The starting design was a 68-residue minibinder, two helices joined by a short loop, lying against a helical face of a hemerythrin HHE cation binding domain protein.

Target: MPKILQHTGGDVVEVILADHRWFEEALRELRDVRSDRAAVLADLATVLVAHAEAEESKVYPSLSKKHAIAEEEVEHSEHEHDEGNEALLALMEVADTSSEEFSEKTHELSEALSHHLDEEERDVLNPARTDISQEVRDRLGEEFSAERERLIESGCGSIENVRKLVAAAKEKDKKSS

Starting binder: NKENKENMEYFLEQAEYYYEKYLEYLNDEDVDEETKEEYLEHYLRKMEMYYALYLKYRRKYLEALAAQ

This is the structural model for those sequences.
């Protein structure tokens, strides 16, 4: 089981990228039926929710305001977070971590997350690295890390909270239709 | 030009990271062949994206040095 990241402060691009790499290691461990899959999933859920919410509240608005990314890219990234939460919930609701269903839902979560992480690195992180000053990226890193830690400490990855996030996302999609 | 050099070095570092991940999966005896192929393609694609960025900023850095 990879440890929950303690990387705080510094360049927000590097902090977010380190989180992404932690997610990939956690997903790799989650695929291993020999691991404590329930414990890995609980940790993954907490960090994933905290990471996504901290990005939406502390990072994306600043990057959009500074024109590193377009508002359409922010909306796309937030939609991908909603899809990731949906896949996460589907996995969390599988009671038997040794079942074929658990392995199938793990694969589906991995596919959704890998897609999002790749696009975010290409379309958000790399522009931020090249177009936003070091001073601003360091400030964002402090703000992102503080919010992520606050959310992790609140227990934001509970199945009850993830259900609420998925329900809220579905209501938003209905109104947009 | 300092920013071009820093970006050049940063993107090379990321390319190296994903190449090391590629090698890690290449050597993993516990992963079935189909899953291994998915990981190998994934990490190679990420390495190639960062390597292209490295070359871009390496060119900018060298061009700026030549103009000094």
């Amino acid at each position: 089981m990879p440890k929950i990241l303690q990387h705080t402060g510094g360049d927000v691009v590097e902090v977010i990228l380190a989180d992404h790499r932690w997610f990939e290691e956690a997903l790799r461990e989650l695929r291993d039926v020999r691991s404590d899959r329930a414990a890995v999933l609980a940790d993954l859920a907490t960090v994933l929710v905290a990471h996504a919410e901290a990005e939406e509240s502390k990072v994306y608005p600043s990057l959009s305001k500074k024109h590193a990314i377009a508002e359409e890219e922010v909306e796309h990234s937030e939609h991908e977070h909603d899809e990731g939460n949906e896949a996460l919930l589907a996995l969390m609701e599988v009671a038997d971590t040794s079942s074929e269903e658990f392995s199938e839902k793990t694969h589906e979560l991995s596919e959704a997350l890998s897609h999002h992480l790749d696009e975010e690195e290409r379309d958000v992180l790399n522009p931020a690295r090249t177009d936003i000053s070091q001073e601003v990226r360091d400030r964002l890193g402090e703000e992102f890390s503080a919010e992520r830690e606050r959310l992790i400490e609140s227990g934001c990855g509970s199945i009850e909270n993830v259900r609420k996030l998925v329900a809220a996302a579905k209501e938003k999609d209905k109104k947009s239709s | 030009n300092k920013e071009n050099k820093e970006n050049m070095e940063y993107f090379l570092e990321q390319a190296e990271y994903y190449y090391e991940k590629y090698l890690e999966y290449l050597n993993d005896e516990d992963v079935d062949e189909e899953t291994k192929e998915e990981y190998l393609e994934h990490y190679l694609r990420k390495m190639e994206m960062y390597y292209a960025l490295y070359l871009k900023y390496r060119r900018k850095y060298l061009e700026a040095l030549a103009a000094q």

The first helix and loop ran along the target's arginines R129, R21, R28 and R34. The second helix faced an acidic patch formed by target E24, D118 and E121. All structures and outcomes here are computed predictions, untested by experiment.

The first mutant changed E to K at position 34, a second-helix residue with no lasting hold on the target. With this edit, predicted binding stayed about the same. The lysine found no steady partner either, which probably explains why reversing the charge mattered so little.

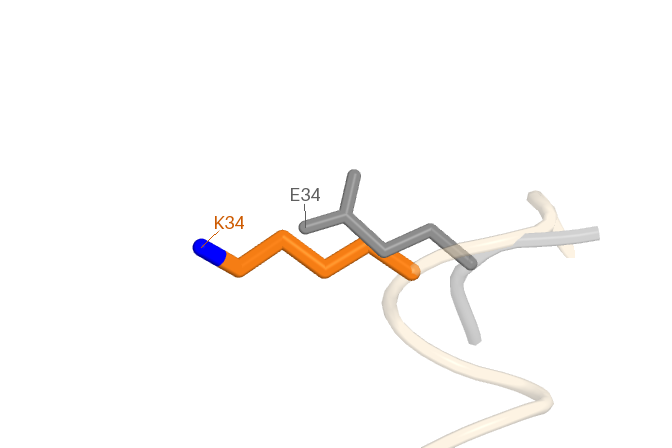
E to K at position 34, with no target residue near enough to draw; close-ups show old side chains gray, new ones orange and target residues blue. The close-ups each come from a single predicted structure, whose polar contacts are dashed; the description keeps to bonds found in a majority of the models.

Next came Y to V at position 17, D to G at 30 and E to I at 38. Y17 had rested against target R21, D30 had paired with target R34, and E38 had sat near the like-charged target E111. All told, this mutant was predicted to bind far more weakly. Valine still met R21, but glycine only grazed R34 and isoleucine only brushed target R31 and H107. Binder K21 also lost its salt bridge to target E25, so lost charge pairing may have contributed.

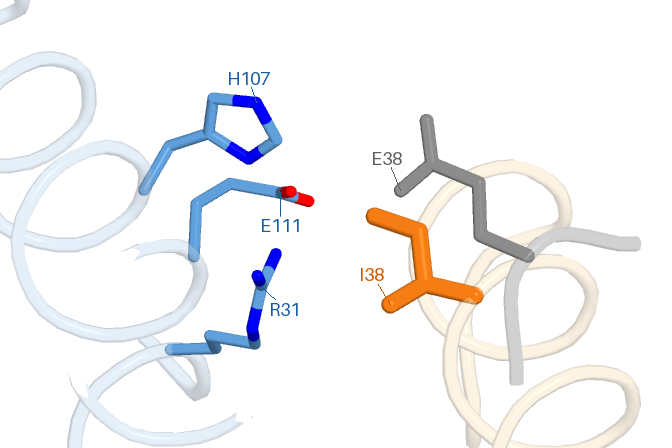
E to I at position 38, with target R31, H107 and E111.

Another mutant combined Y to G at position 17, D to P at 28 and H to Q at 42. These residues had, respectively, leaned on target R21, paired with target R28, and hydrogen-bonded to target E24 and D118. Versus the incumbent, still the starting design, predicted binding was far worse. No reliable pose emerged. Glycine can loosen a helix and proline constrains a loop, but no single edit could be blamed.

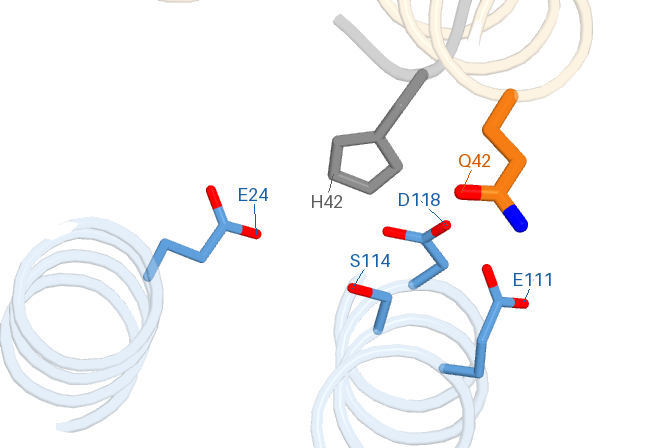
H to Q at position 42, overlaid on the earlier pose, with target E24, E111, S114 and D118.

Y to M at position 18 replaced a first-helix tyrosine that lay against target R21 and hydrogen-bonded to it and target E121. Think of it as a neutral edit for predicted binding. Methionine kept the packing without the hydrogen bonds, while binder E38 gained polar contacts with target R31 and H107. Either the hydroxyl was dispensable or those gains compensated.

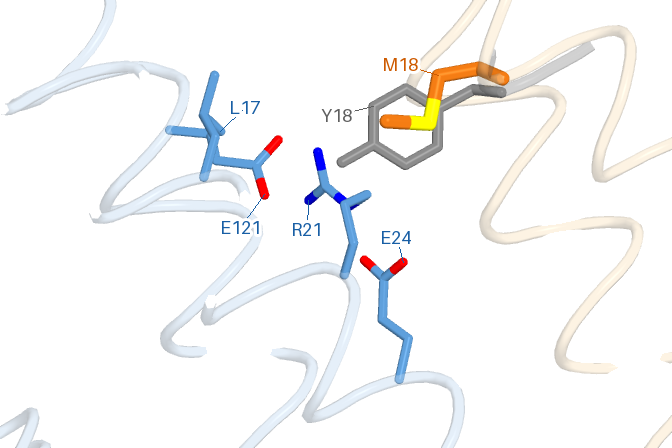
Y to M at position 18, with target L17, R21, E24 and E121.

Y to D at position 39, H to Y at 42 and K to L at 46 all altered the second helix. Y39 had packed and hydrogen-bonded with target R31, while H42 and the salt-bridging K46 had engaged the acidic patch. With these introduced, predicted binding weakened drastically. The mutant had no dependable placement, perhaps because so many neighboring contacts changed together.

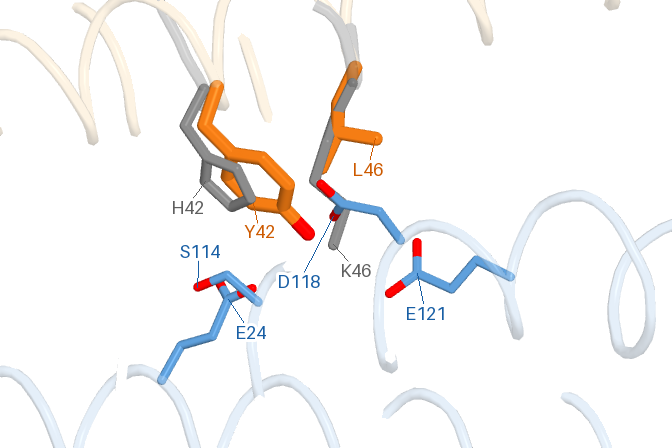
H to Y at position 42 and K to L at 46, overlaid on the earlier pose, with target E24, S114, D118 and E121.

Then came F to R at position 11, Y to R at 43 and K to R at 46. F11 had covered target N126 and T130, Y43 had met target E24, and K46 had bridged the acidic patch. Overall, the mutant was predicted to bind much more weakly. Its position was uncertain, but extra positive charge apparently could not replace the aromatic rings.

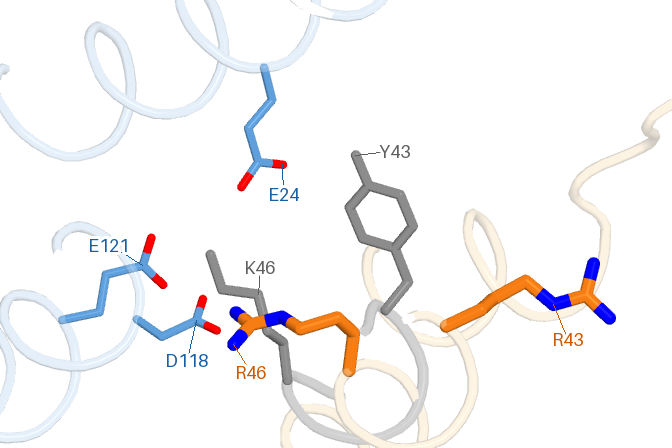
K to R at position 46 and Y to R at 43, overlaid on the earlier pose, with target E24, D118 and E121.

Y to D at position 10, K to S at 46 and Y to M at 50 removed a ring lying on target R129, the lysine in the acidic patch and a hydrogen-bond partner of target E121. Against the incumbent, modelled binding was far worse. No trustworthy arrangement appeared; smaller side chains may have left too little surface to seat the helices.

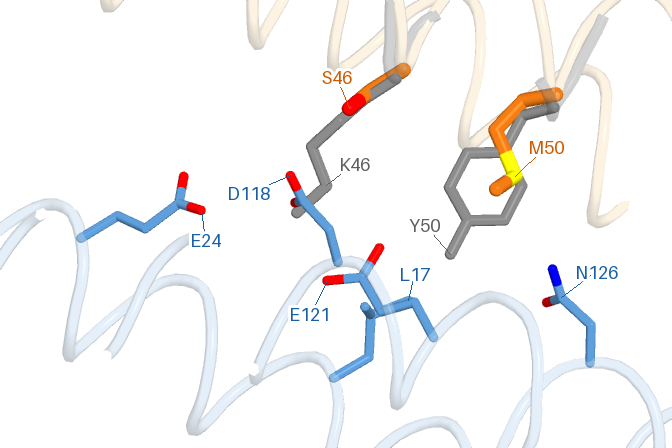
K to S at position 46 and Y to M at 50, overlaid on the earlier pose, with target L17, E24, D118, E121 and N126.

The next mutant carried D to N at position 28, E to P at 38 and R to E at 45. D28 and R45 had formed salt bridges with target R28 and D118, respectively, and E38 had neighbored target E111. This was a large downgrade to predicted binding. The binder shifted, and none of the new residues held a steady contact. Proline may have disturbed the helix, and glutamate may have been repelled by D118.

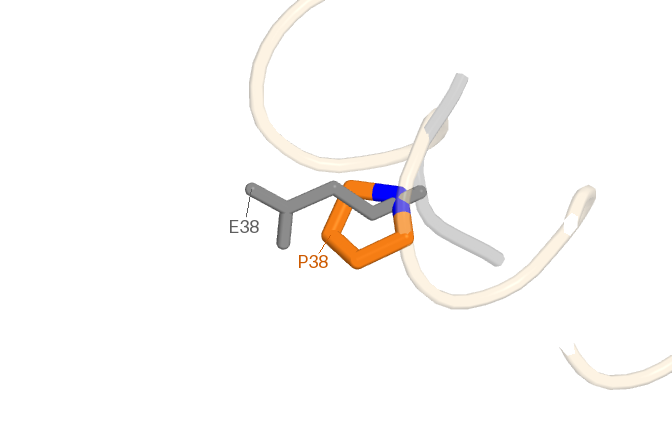
E to P at position 38, with the old binder overlaid on the new pose and no target residue near enough to draw.

Y to W at position 18, Y to D at 25 and D to E at 28 came together. Y18 had engaged target R21 and E121, while Y25 and D28 had both held target R28. With these edits, predicted binding fell sharply. The pose moved: tryptophan settled on target E24, and D25 paired with R28, but binder E24 and E28 no longer did. The bulkier ring may have pushed the binder out of register.

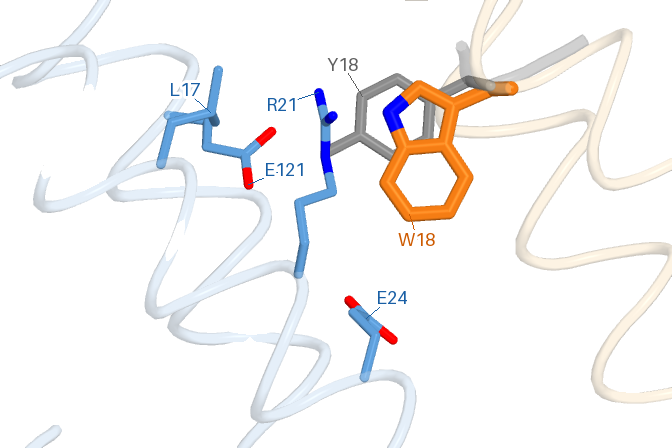
Y to W at position 18, with target L17, R21, E24 and E121.

Next were E to N at position 6, E to D at 38 and R to Q at 45. E6 had bonded to target R129 through its backbone, E38 had been near target E111, and R45 had paired with target D118. On balance, the mutant was predicted to bind about as well. N6 hydrogen-bonded to R129, while D38 and Q45 made no lasting contacts. The R45 salt bridge seemed expendable here, perhaps offset by relieving repulsion from E111.

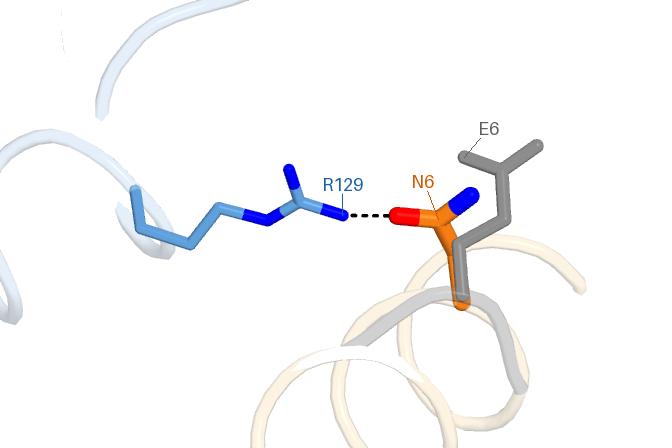
E to N at position 6, with target R129.

E to G at position 6, Y to W at 17 and K to E at 46 changed residues touching target R129, R21 and the acidic patch, respectively. Versus the incumbent, predicted binding was far worse. No convincing pose was found. A glutamate facing the target's carboxylates is a plausible culprit, though it was not tested alone.

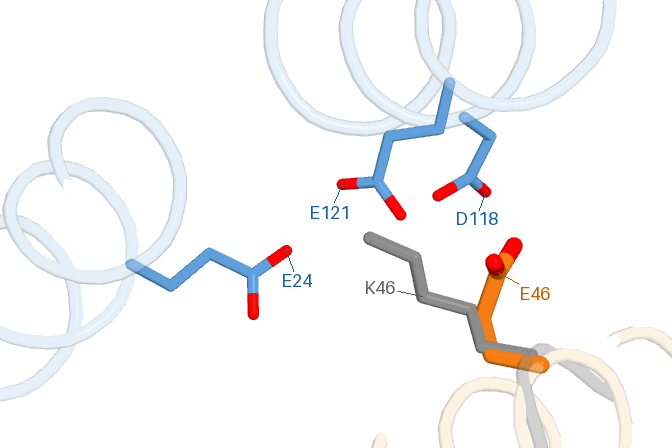
K to E at position 46, overlaid on the earlier pose, with target E24, D118 and E121.

Y to E at position 25 replaced a tyrosine near the end of the first helix that packed and hydrogen-bonded with target R28. Count it as an upgrade to predicted binding, and the new incumbent. Glutamate formed a salt bridge with R28, while binder Y18 swung from target R21 and E121 to target E24. An acid probably suits this arginine-rich area, although the shorter aspartate had fared badly alongside other edits.

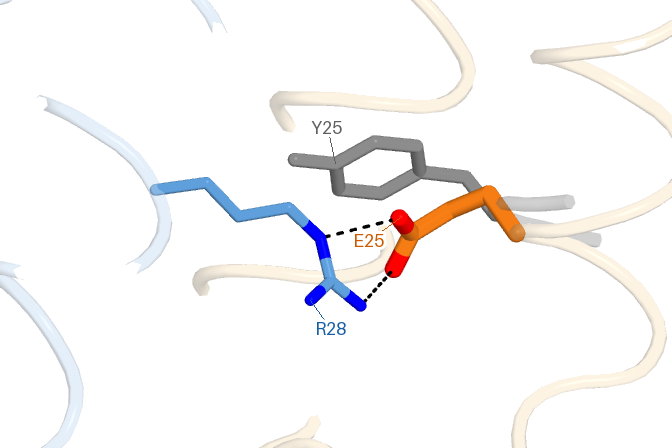
Y to E at position 25, with target R28.

On that background came Q to E at position 14, T to G at 35 and K to L at 46. Q14 had touched target L17 and hydrogen-bonded to target R21, T35 had rested on target R31, and K46 had bridged the acidic patch. With these introduced, predicted binding weakened. E14 paired with R21, G35's backbone bonded to R31, and L46 lay against target D118 and E121. These reasonable-looking contacts did not explain the loss.

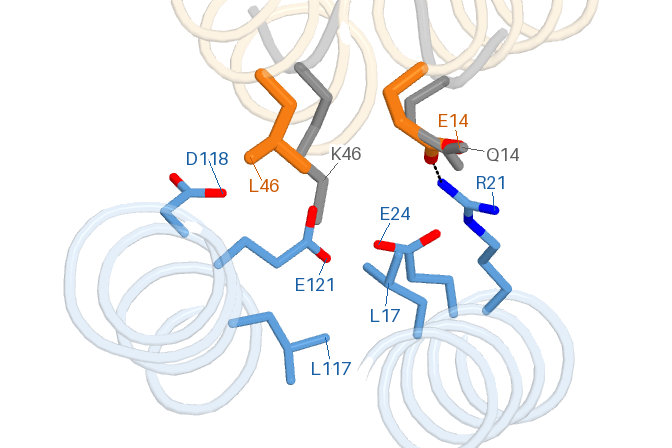
K to L at position 46 and Q to E at 14, with target L17, R21, E24, L117, D118 and E121.

Another mutant combined T to G at position 35, E to L at 38 and K to L at 46. In the incumbent, T35 had packed against target R31, E38 had salt-bridged it, and K46 had held the acidic patch. All told, this mutant was predicted to bind more strongly, and all three edits were kept. L38 nestled against target H107, S110 and E111, L46 against target D118 and E121, and G35 only skimmed R31 and H107. Leucine can cover the carbon portions of polar side chains, which may have repaid the lost salt bridges. The previous mutant shared G35 and L46, suggesting that L38 helped, E14 hurt, or both.

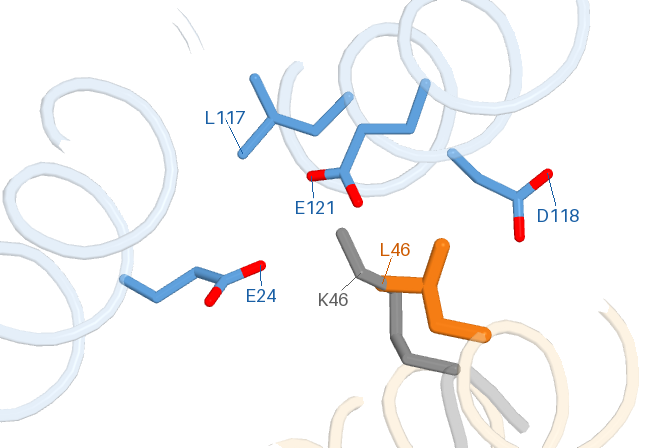
K to L at position 46, with target E24, L117, D118 and E121.

E to Q at position 34 altered a residue that now packed and hydrogen-bonded with target H107. Versus the incumbent, it was predicted to bind about equally well and was not kept. Glutamine preserved both interactions, suggesting that the charge was unnecessary.

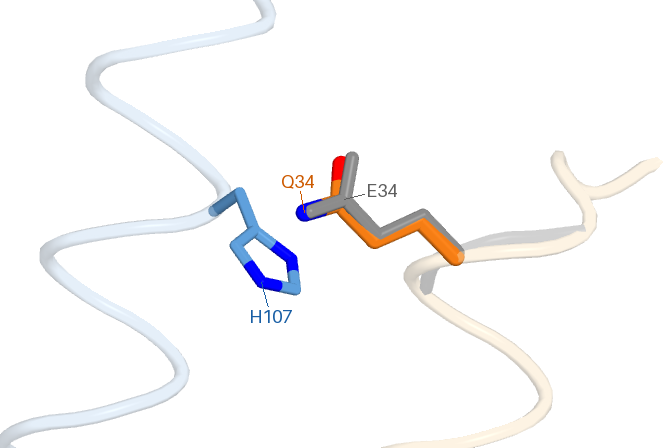
E to Q at position 34, with target H107.

The best design overall carried Y to E at position 25, T to G at 35, E to L at 38 and K to L at 46, and was predicted to bind better than the start.

Final binder: NKENKENMEYFLEQAEYYYEKYLEELNDEDVDEEGKELYLEHYLRLMEMYYALYLKYRRKYLEALAAQ

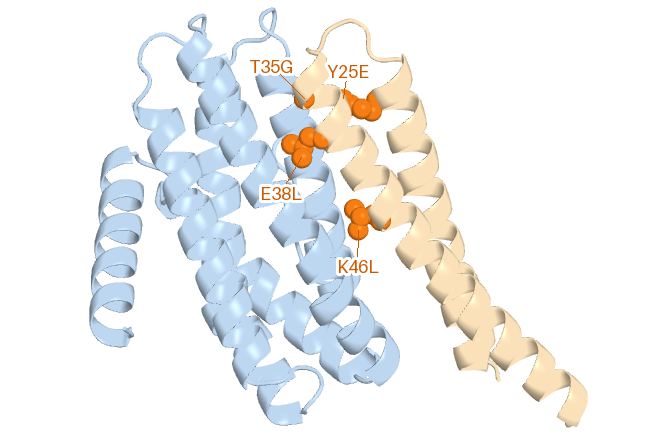
The final complex, target pale blue and binder pale orange, with side chains that differ from the start as orange spheres.

For this target, the predictions favor acids at binder positions 25, 28 and 30, facing target R28, R31 and R34; binder E25 ended up paired with R31. They favor leucines at 38 and 46, in combination with G35, covering the target surface around H107 and D118. The best design also kept aromatic rings at 10, 11, 17, 39, 43 and 50 and histidine at 42, though these were only ever changed in groups. Position 18 accepted tyrosine or methionine, and 34 was tolerant. Proline or acids in the second helix's contact face, such as P38, D39, E45 and E46, appeared only in poorly scoring combinations and are best avoided, as is stripping several central contacts at once.